The target is Recombinase-like domain-containing protein: MPPTPYLEIHQSRTHEPTPYEIRLARTLEEIFTHVGHELPDVVAGLNDRQVRTPDGEPWTERSFRDEMHRLGA

The starting antibody Fv, numbered sequentially along each of VH and VL: VH: QVQLVQSGAEVKKPGSSVKVSCKASGGFKRLAIMNWVRQAPGQGLEWMGGIITIVGTTNYAQKFQGRVTITADKSTSTAYMELSSLRSEDTAVYYCARLQLYEFSGGFTLAVWGQGTTVTVSS VL: QSVLTQPPSASGTPGQRVTISCSGSSSNIGRSAVNWYQQLPGTAPKLLIYDNDERPSGVPDRFSGSKSGTSASLAISGLQSEDEADYYCAASDRSLGALVFGGGIKLTVL

Structure prediction before any mutation:
Amino acid sequence: MPPTPYLEIHQSRTHEPTPYEIRLARTLEEIFTHVGHELPDVVAGLNDRQVRTPDGEPWTERSFRDEMHRLGA
Amino acid sequence: QVQLVQSGAEVKKPGSSVKVSCKASGGFKRLAIMNWVRQAPGQGLEWMGGIITIVGTTNYAQKFQGRVTITADKSTSTAYMELSSLRSEDTAVYYCARLQLYEFSGGFTLAVWGQGTTVTVSS
Amino acid sequence: QSVLTQPPSASGTPGQRVTISCSGSSSNIGRSAVNWYQQLPGTAPKLLIYDNDERPSGVPDRFSGSKSGTSASLAISGLQSEDEADYYCAASDRSLGALVFGGGIKLTVL
């Protein structure tokens, strides 16, 4: 994963997904397909697969909702 | 405000294909999850499938598997639904809609809808 | 046939309370949140109720939802003429891996 230079923030935000975003989206698709769409199931699914928040913490329902809000999902 | 603006009405012959577009006027969000729902004249709503636009993964209703292709172009913030081998019963209004997760405790919630695209299949 | 079952129609007069039912199974309503959509004639559906009983901003509090077991209900109190529309329940179905809708119910305000 190459580092994203701070000076290129505009391009990163409009075009290229970050490695974090890619991992999160793929894991969400896996959960939606095999587990479900309900918030407790999604949070448990992320944690069971050891996908962490940007701060390196396990997900909670609150942190997942906050992150989906930030990502516009 | 995000708006979903769809392409115009189509008249098609049986056996052909149709491709409907759906543009997010304010752009796709980082994690946009776009869905397609159709409604035949006088009938109810029927989910066709969806796409997680950032990675391009799709999920299709079994009824449409093999005939539907959902895609997205991140550079134009446009989702597409293509339905092949058209039959008269495919005559319907086709809606795109965005799944929204951040305001909900769960579920499959379609919070923003396009205006609909009428597709008429006749010989 | 739709996966979720709704009566095809209902009616009421202004000021009445009307309840619209939706019946499903353990694979959908029994384990997934129920959403309700309102569709005015000639328009796209609009989200009316989410998470079984929550209202989006702008939806009047005379609309309320509830869920019990594998069934859900939408109640409209103080019925108004502008409430004349089609109403759809919807939920994720784990068996199908899909979003499922009720067949829709046409509400007529007399």

Every structure and binding outcome here is a computed prediction, and none has been measured.

## Mutant 1: VH T57Y

Does VH T57Y, in CDR-H2, reduce the binder's hold on the target?

Prediction: Yes, greatly. VH Thr57 rests against target Glu29, whereas with tyrosine the complex cannot be modelled reliably. The ring may be too bulky for this spot. The starting design remains the parent sequence.

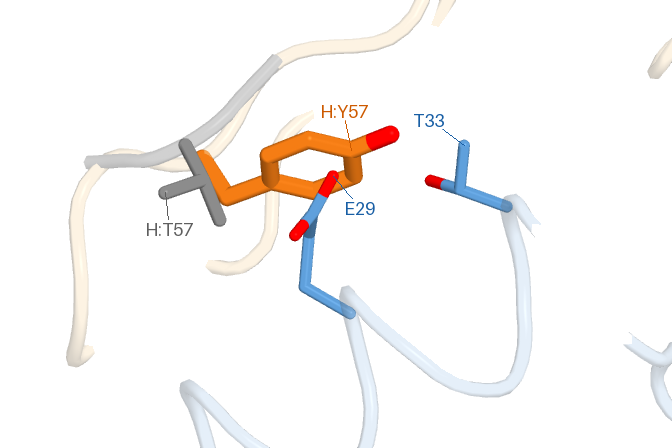
VH T57Y is overlaid on the parent's pose, with the old side chain gray, the new one orange, and target Glu29 and Thr33 blue. Here and below, any dashes link polar atoms that lie close in one sampled model; some don't hold up in repeat predictions, and the text doesn't count them.

## Mutant 2: VH T58A

Does binding get worse or better with VH T58A, in CDR-H2?

Prediction: Better, most likely. VH Thr58 has no steady target contact, and alanine only grazes target Glu29, so the benefit is probably indirect. VH Thr57 now hydrogen-bonds to that glutamate, and VH Ile33 and Ile52 gain packing against target Phe32 and Leu28, although VH Leu31 and Val55 lose some. This mutant becomes the parent sequence.

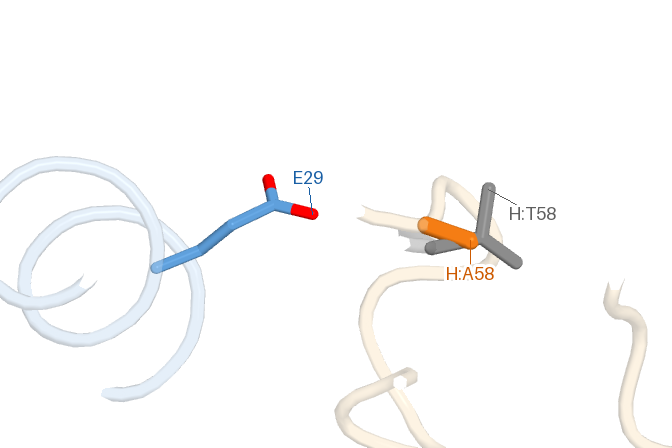
VH T58A is shown with target Glu29.

## Mutant 3: VH F108S

Does the CDR-H3 mutant VH F108S bind more tightly or more loosely than the parent sequence?

Prediction: Far more loosely. VH Phe108 lies against target His37, and the serine mutant has no dependable pose. A small polar group probably cannot replace the aromatic surface. Phenylalanine stays.

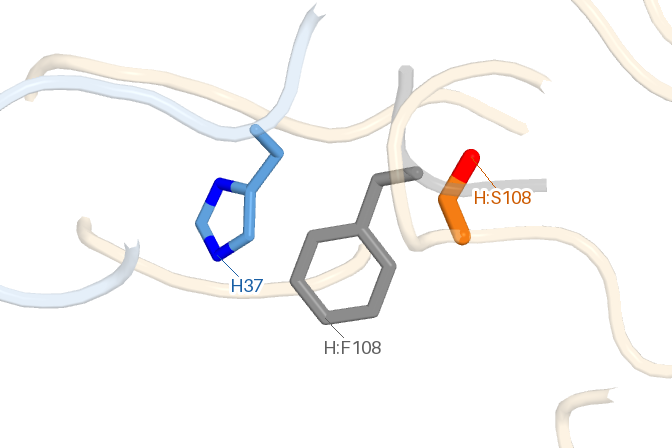
VH F108S is shown with target His37.

## Mutant 4: VH R30N

Up, down, or flat: where does binding go after VH R30N, in CDR-H1?

Prediction: Down. VH Arg30 forms a salt bridge with target Glu21 and hydrogen-bonds to the backbone of target Arg13, Thr14 and Glu16. Asparagine bonds to target His15 and Glu21 and keeps the backbone link to target Leu71, but this short, neutral residue apparently cannot match arginine's reach and charge. The mutation is dropped.

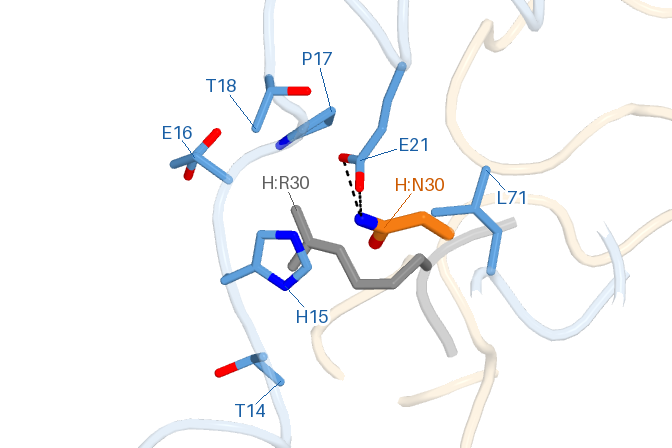
VH R30N is shown with target Thr14 through Thr18, Glu21 and Leu71.

## Mutant 5: VL S92L

Does VL S92L, in CDR-L3, weaken binding?

Prediction: Yes, severely. VL Ser92 hydrogen-bonds to target His37, while leucine, lacking a hydroxyl, leans on target Thr33. The binder shifts, and VH Lys29 and Arg30 lose contacts with target Gly72 and Leu71. The added bulk may be what displaces it. Serine stays.

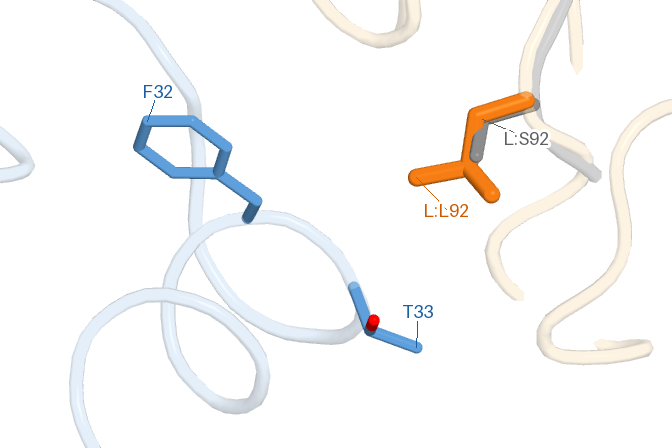
VL S92L is shown with target Phe32 and Thr33, with the parent overlaid on the mutant's pose.

## Mutant 6: VL A33S

Does VL A33S, in CDR-L1, loosen the hold on the target?

Prediction: No, the hold becomes firmer. VL Ala33 hydrogen-bonds to target Glu38 through its backbone. Serine keeps that bond and adds one from its hydroxyl, a good partner for a carboxylate and the likely source of the gain. The mutation joins VH T58A in the parent sequence.

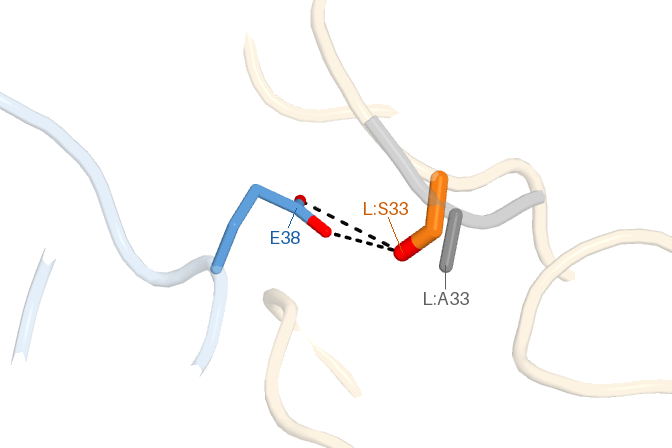
VL A33S is shown with target Glu38.

## Mutant 7: VH I54K

Is binding worse or better with VH I54K, in CDR-H2?

Prediction: Much worse, most likely. VH Ile54 nestles among target Pro17, Glu21 and Ala25, and lysine yields no trustworthy pose. Despite the nearby glutamate, this patch seems to suit a branched hydrocarbon better than a charge that must shed water. Isoleucine stays.

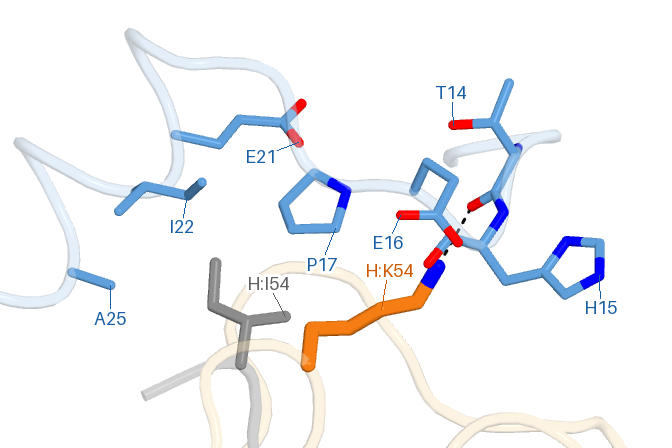
VH I54K is shown with target Thr14 through Pro17, Glu21, Ile22 and Ala25.

## Mutant 8: VL R94Y

Compared with the parent sequence, does the CDR-L3 mutant VL R94Y bind more tightly or more loosely?

Prediction: More loosely. VL Arg94 hydrogen-bonds to the backbone of target His34, whereas tyrosine sits against target Gly36. That packing, even with a new bond from VL Ser32 to target Glu38, apparently does not repay the loss. Arginine stays.

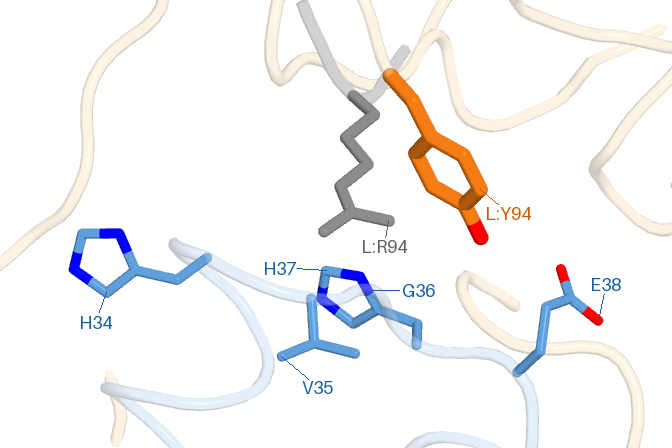
VL R94Y is shown with target His34 through Glu38.

## Mutant 9: VH G106N

Is binding up, down, or flat after VH G106N, in CDR-H3?

Prediction: Up. VH Gly106 only brushes target His37 and Leu39. Asparagine pairs backbone to backbone with target Leu39 and hydrogen-bonds to target Arg65, which plausibly anchors the loop. Nearby, VH Tyr102 gains contacts with target Phe32 and His37, while VH Leu101 leaves target Phe64 and Met68. The mutation enters the parent sequence.

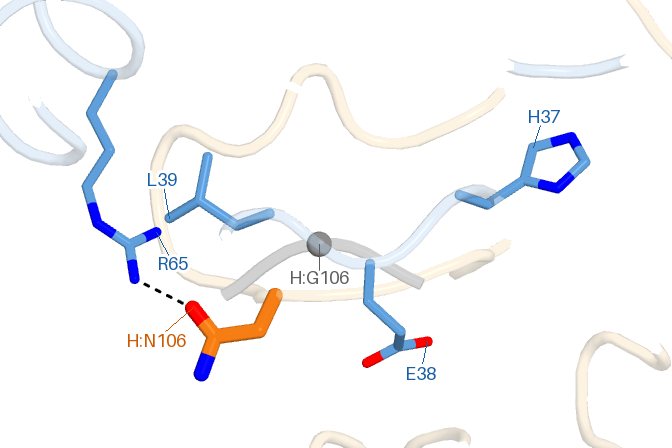
VH G106N is shown with target His37, Glu38, Leu39 and Arg65.

## Mutant 10: VH E103L

Does VH E103L, in CDR-H3, weaken binding?

Prediction: Yes, it does. VH Glu103 lies against target His69. Leucine gives up that contact, its backbone bonds to target Arg65, and neighbouring contacts rearrange. A purely nonpolar side chain may be a poor match beside the histidine. The parent sequence is unchanged.

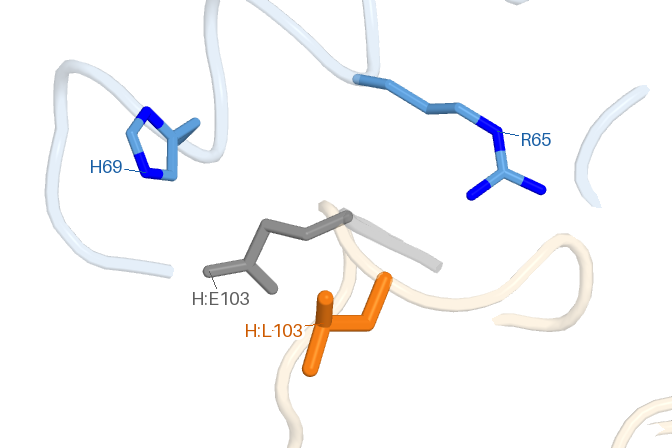
VH E103L is shown with target Arg65 and His69.

## Mutant 11: VH E103Q

Does VH E103Q reduce the hold on the target?

Prediction: No, the hold is about the same. Glutamine preserves glutamate's contact with target His69, and also touches target Met68 and bonds to its backbone. Taken with the leucine result, this suggests that polarity and shape matter more here than charge. The parent sequence keeps glutamate.

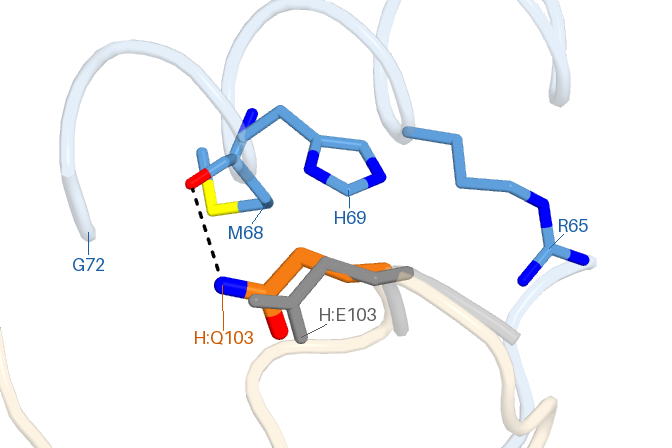
VH E103Q is shown with target Arg65, Met68, His69 and Gly72.

## Mutant 12: VL R94S

Does binding get worse or better with VL R94S, in CDR-L3?

Prediction: Worse, most likely. In the current parent sequence, VL Arg94 hydrogen-bonds to the backbone of target Val35, a residue serine scarcely reaches. Both serine and tyrosine forfeit a bond to this stretch of backbone, suggesting that it calls for a long, flexible donor. Arginine stays.

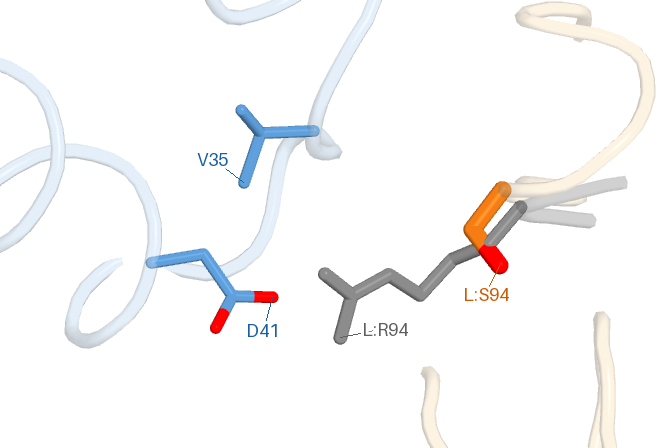
VL R94S is shown with target Val35 and Asp41.

## Mutant 13: VH T57Y

Made in the current parent sequence, does VH T57Y give tighter or looser binding?

Prediction: Far looser. VH Thr57 hydrogen-bonds to target Glu29, while tyrosine bonds to and rests on target Arg26, which VH Val55 no longer packs against. Tyrosine fares poorly in both backgrounds, so a compact residue beside target Glu29 seems preferred. Threonine stays.

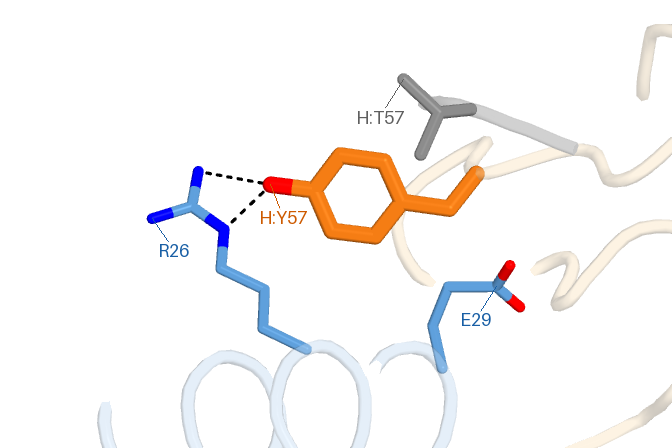
VH T57Y is shown with target Arg26 and Glu29.

## Mutant 14: VH F108W

Up, down, or flat: what does VH F108W, in CDR-H3, do to binding?

Prediction: Down. Phenylalanine contacts target His37, and tryptophan adds a bond to its backbone and spreads onto target Phe32, Phe64 and Met68. Meanwhile VH Tyr102 loses contacts with target Phe32 and His37. The rings may compete for space, but the contacts alone do not explain the decline. Phenylalanine stays.

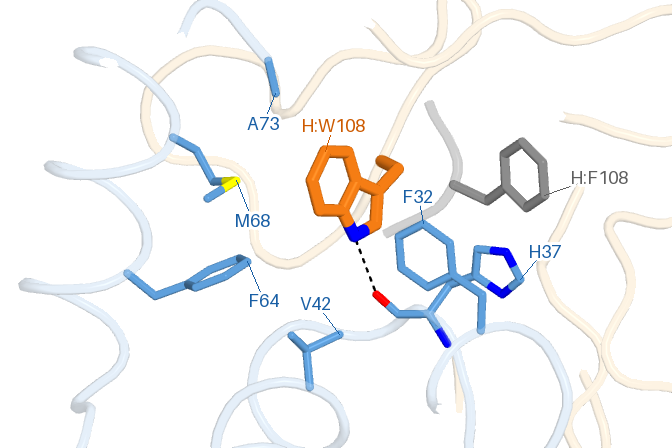
VH F108W is shown with target Phe32, His37, Val42, Phe64, Met68 and Ala73.

## Mutant 15: VH S105R

Does VH S105R, in CDR-H3, weaken binding?

Prediction: No, binding looks unaffected. VH Ser105 bonds through its backbone to target Arg65. Arginine uses its backbone to pair with target Leu39 and also touches target Pro40, so side-chain identity may matter little. VH Tyr102 again loses its Phe32 packing and His37 bond on the target, suggesting that other contacts can replace them. The parent sequence keeps serine.

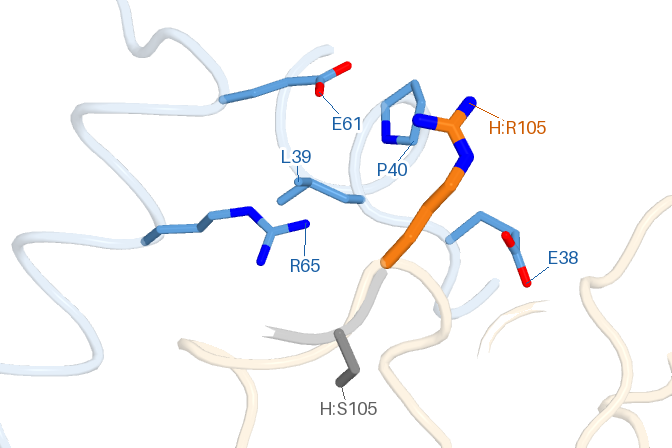
VH S105R is shown with target Glu38, Leu39, Pro40, Glu61 and Arg65.

## Mutant 16: VH A58R

Does VH A58R, in CDR-H2, lessen the hold on the target?

Prediction: Yes, the hold is reduced. Like alanine, arginine only skims target Glu29, forming no salt bridge. VH Thr57 loses its hydrogen bond to that glutamate, a bond also absent with VH Thr58. Alanine may therefore help by letting its neighbour settle into place, and it is retained.

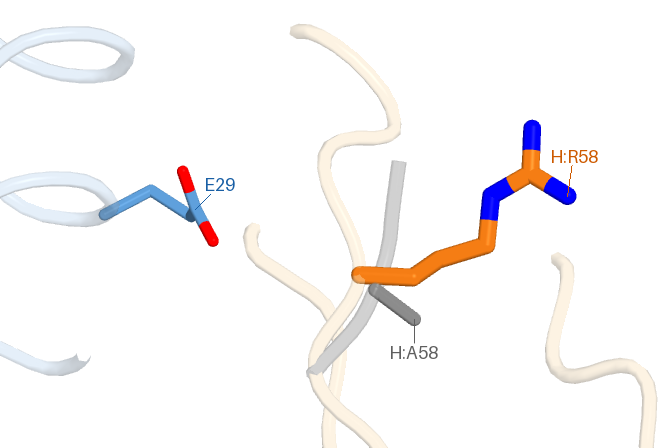
VH A58R is shown with target Glu29.

## The resulting design

The best design is mutant 9, which carries VH T58A, VH G106N and VL A33S and is predicted to bind far better than the start.

Its sequence: VH: QVQLVQSGAEVKKPGSSVKVSCKASGGFKRLAIMNWVRQAPGQGLEWMGGIITIVGTANYAQKFQGRVTITADKSTSTAYMELSSLRSEDTAVYYCARLQLYEFSNGFTLAVWGQGTTVTVSS VL: QSVLTQPPSASGTPGQRVTISCSGSSSNIGRSSVNWYQQLPGTAPKLLIYDNDERPSGVPDRFSGSKSGTSASLAISGLQSEDEADYYCAASDRSLGALVFGGGIKLTVL

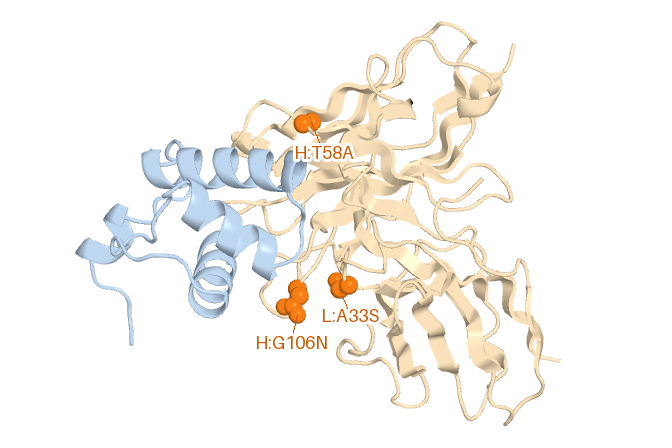
The whole final complex shows the target in pale blue, the binder in pale orange, and side chains that differ from the start as orange spheres.

## What this target wants

Along the target helix from Glu21 to Phe32, the predictions favor nonpolar packing flanked by polar anchors. VH Ile54 supplies packing, alongside the untested VH Ile33, Ile52 and Val55. VH Arg30 offers a long, positive side chain to target Glu21, and compact VH Thr57 bonds to target Glu29, apparently helped by a small VH Ala58.

Around target Val35 to Leu39, they favor VH Phe108 and small VL Ser92 against target His37, the VL Ser33 hydroxyl at target Glu38, and VL Arg94 reaching the backbone. VH Asn106 links target Leu39 and Arg65. VH position 103 accepts glutamate or glutamine, and VH position 105 serine or arginine.

The predictions disfavor bulk at VH 57, VH 58 and VL 92, lysine at VH 54, leucine at VH 103, and replacing the arginines at VH 30 and VL 94. At VH 108, both serine and tryptophan are expected to weaken binding, so more contact does not always make a better design.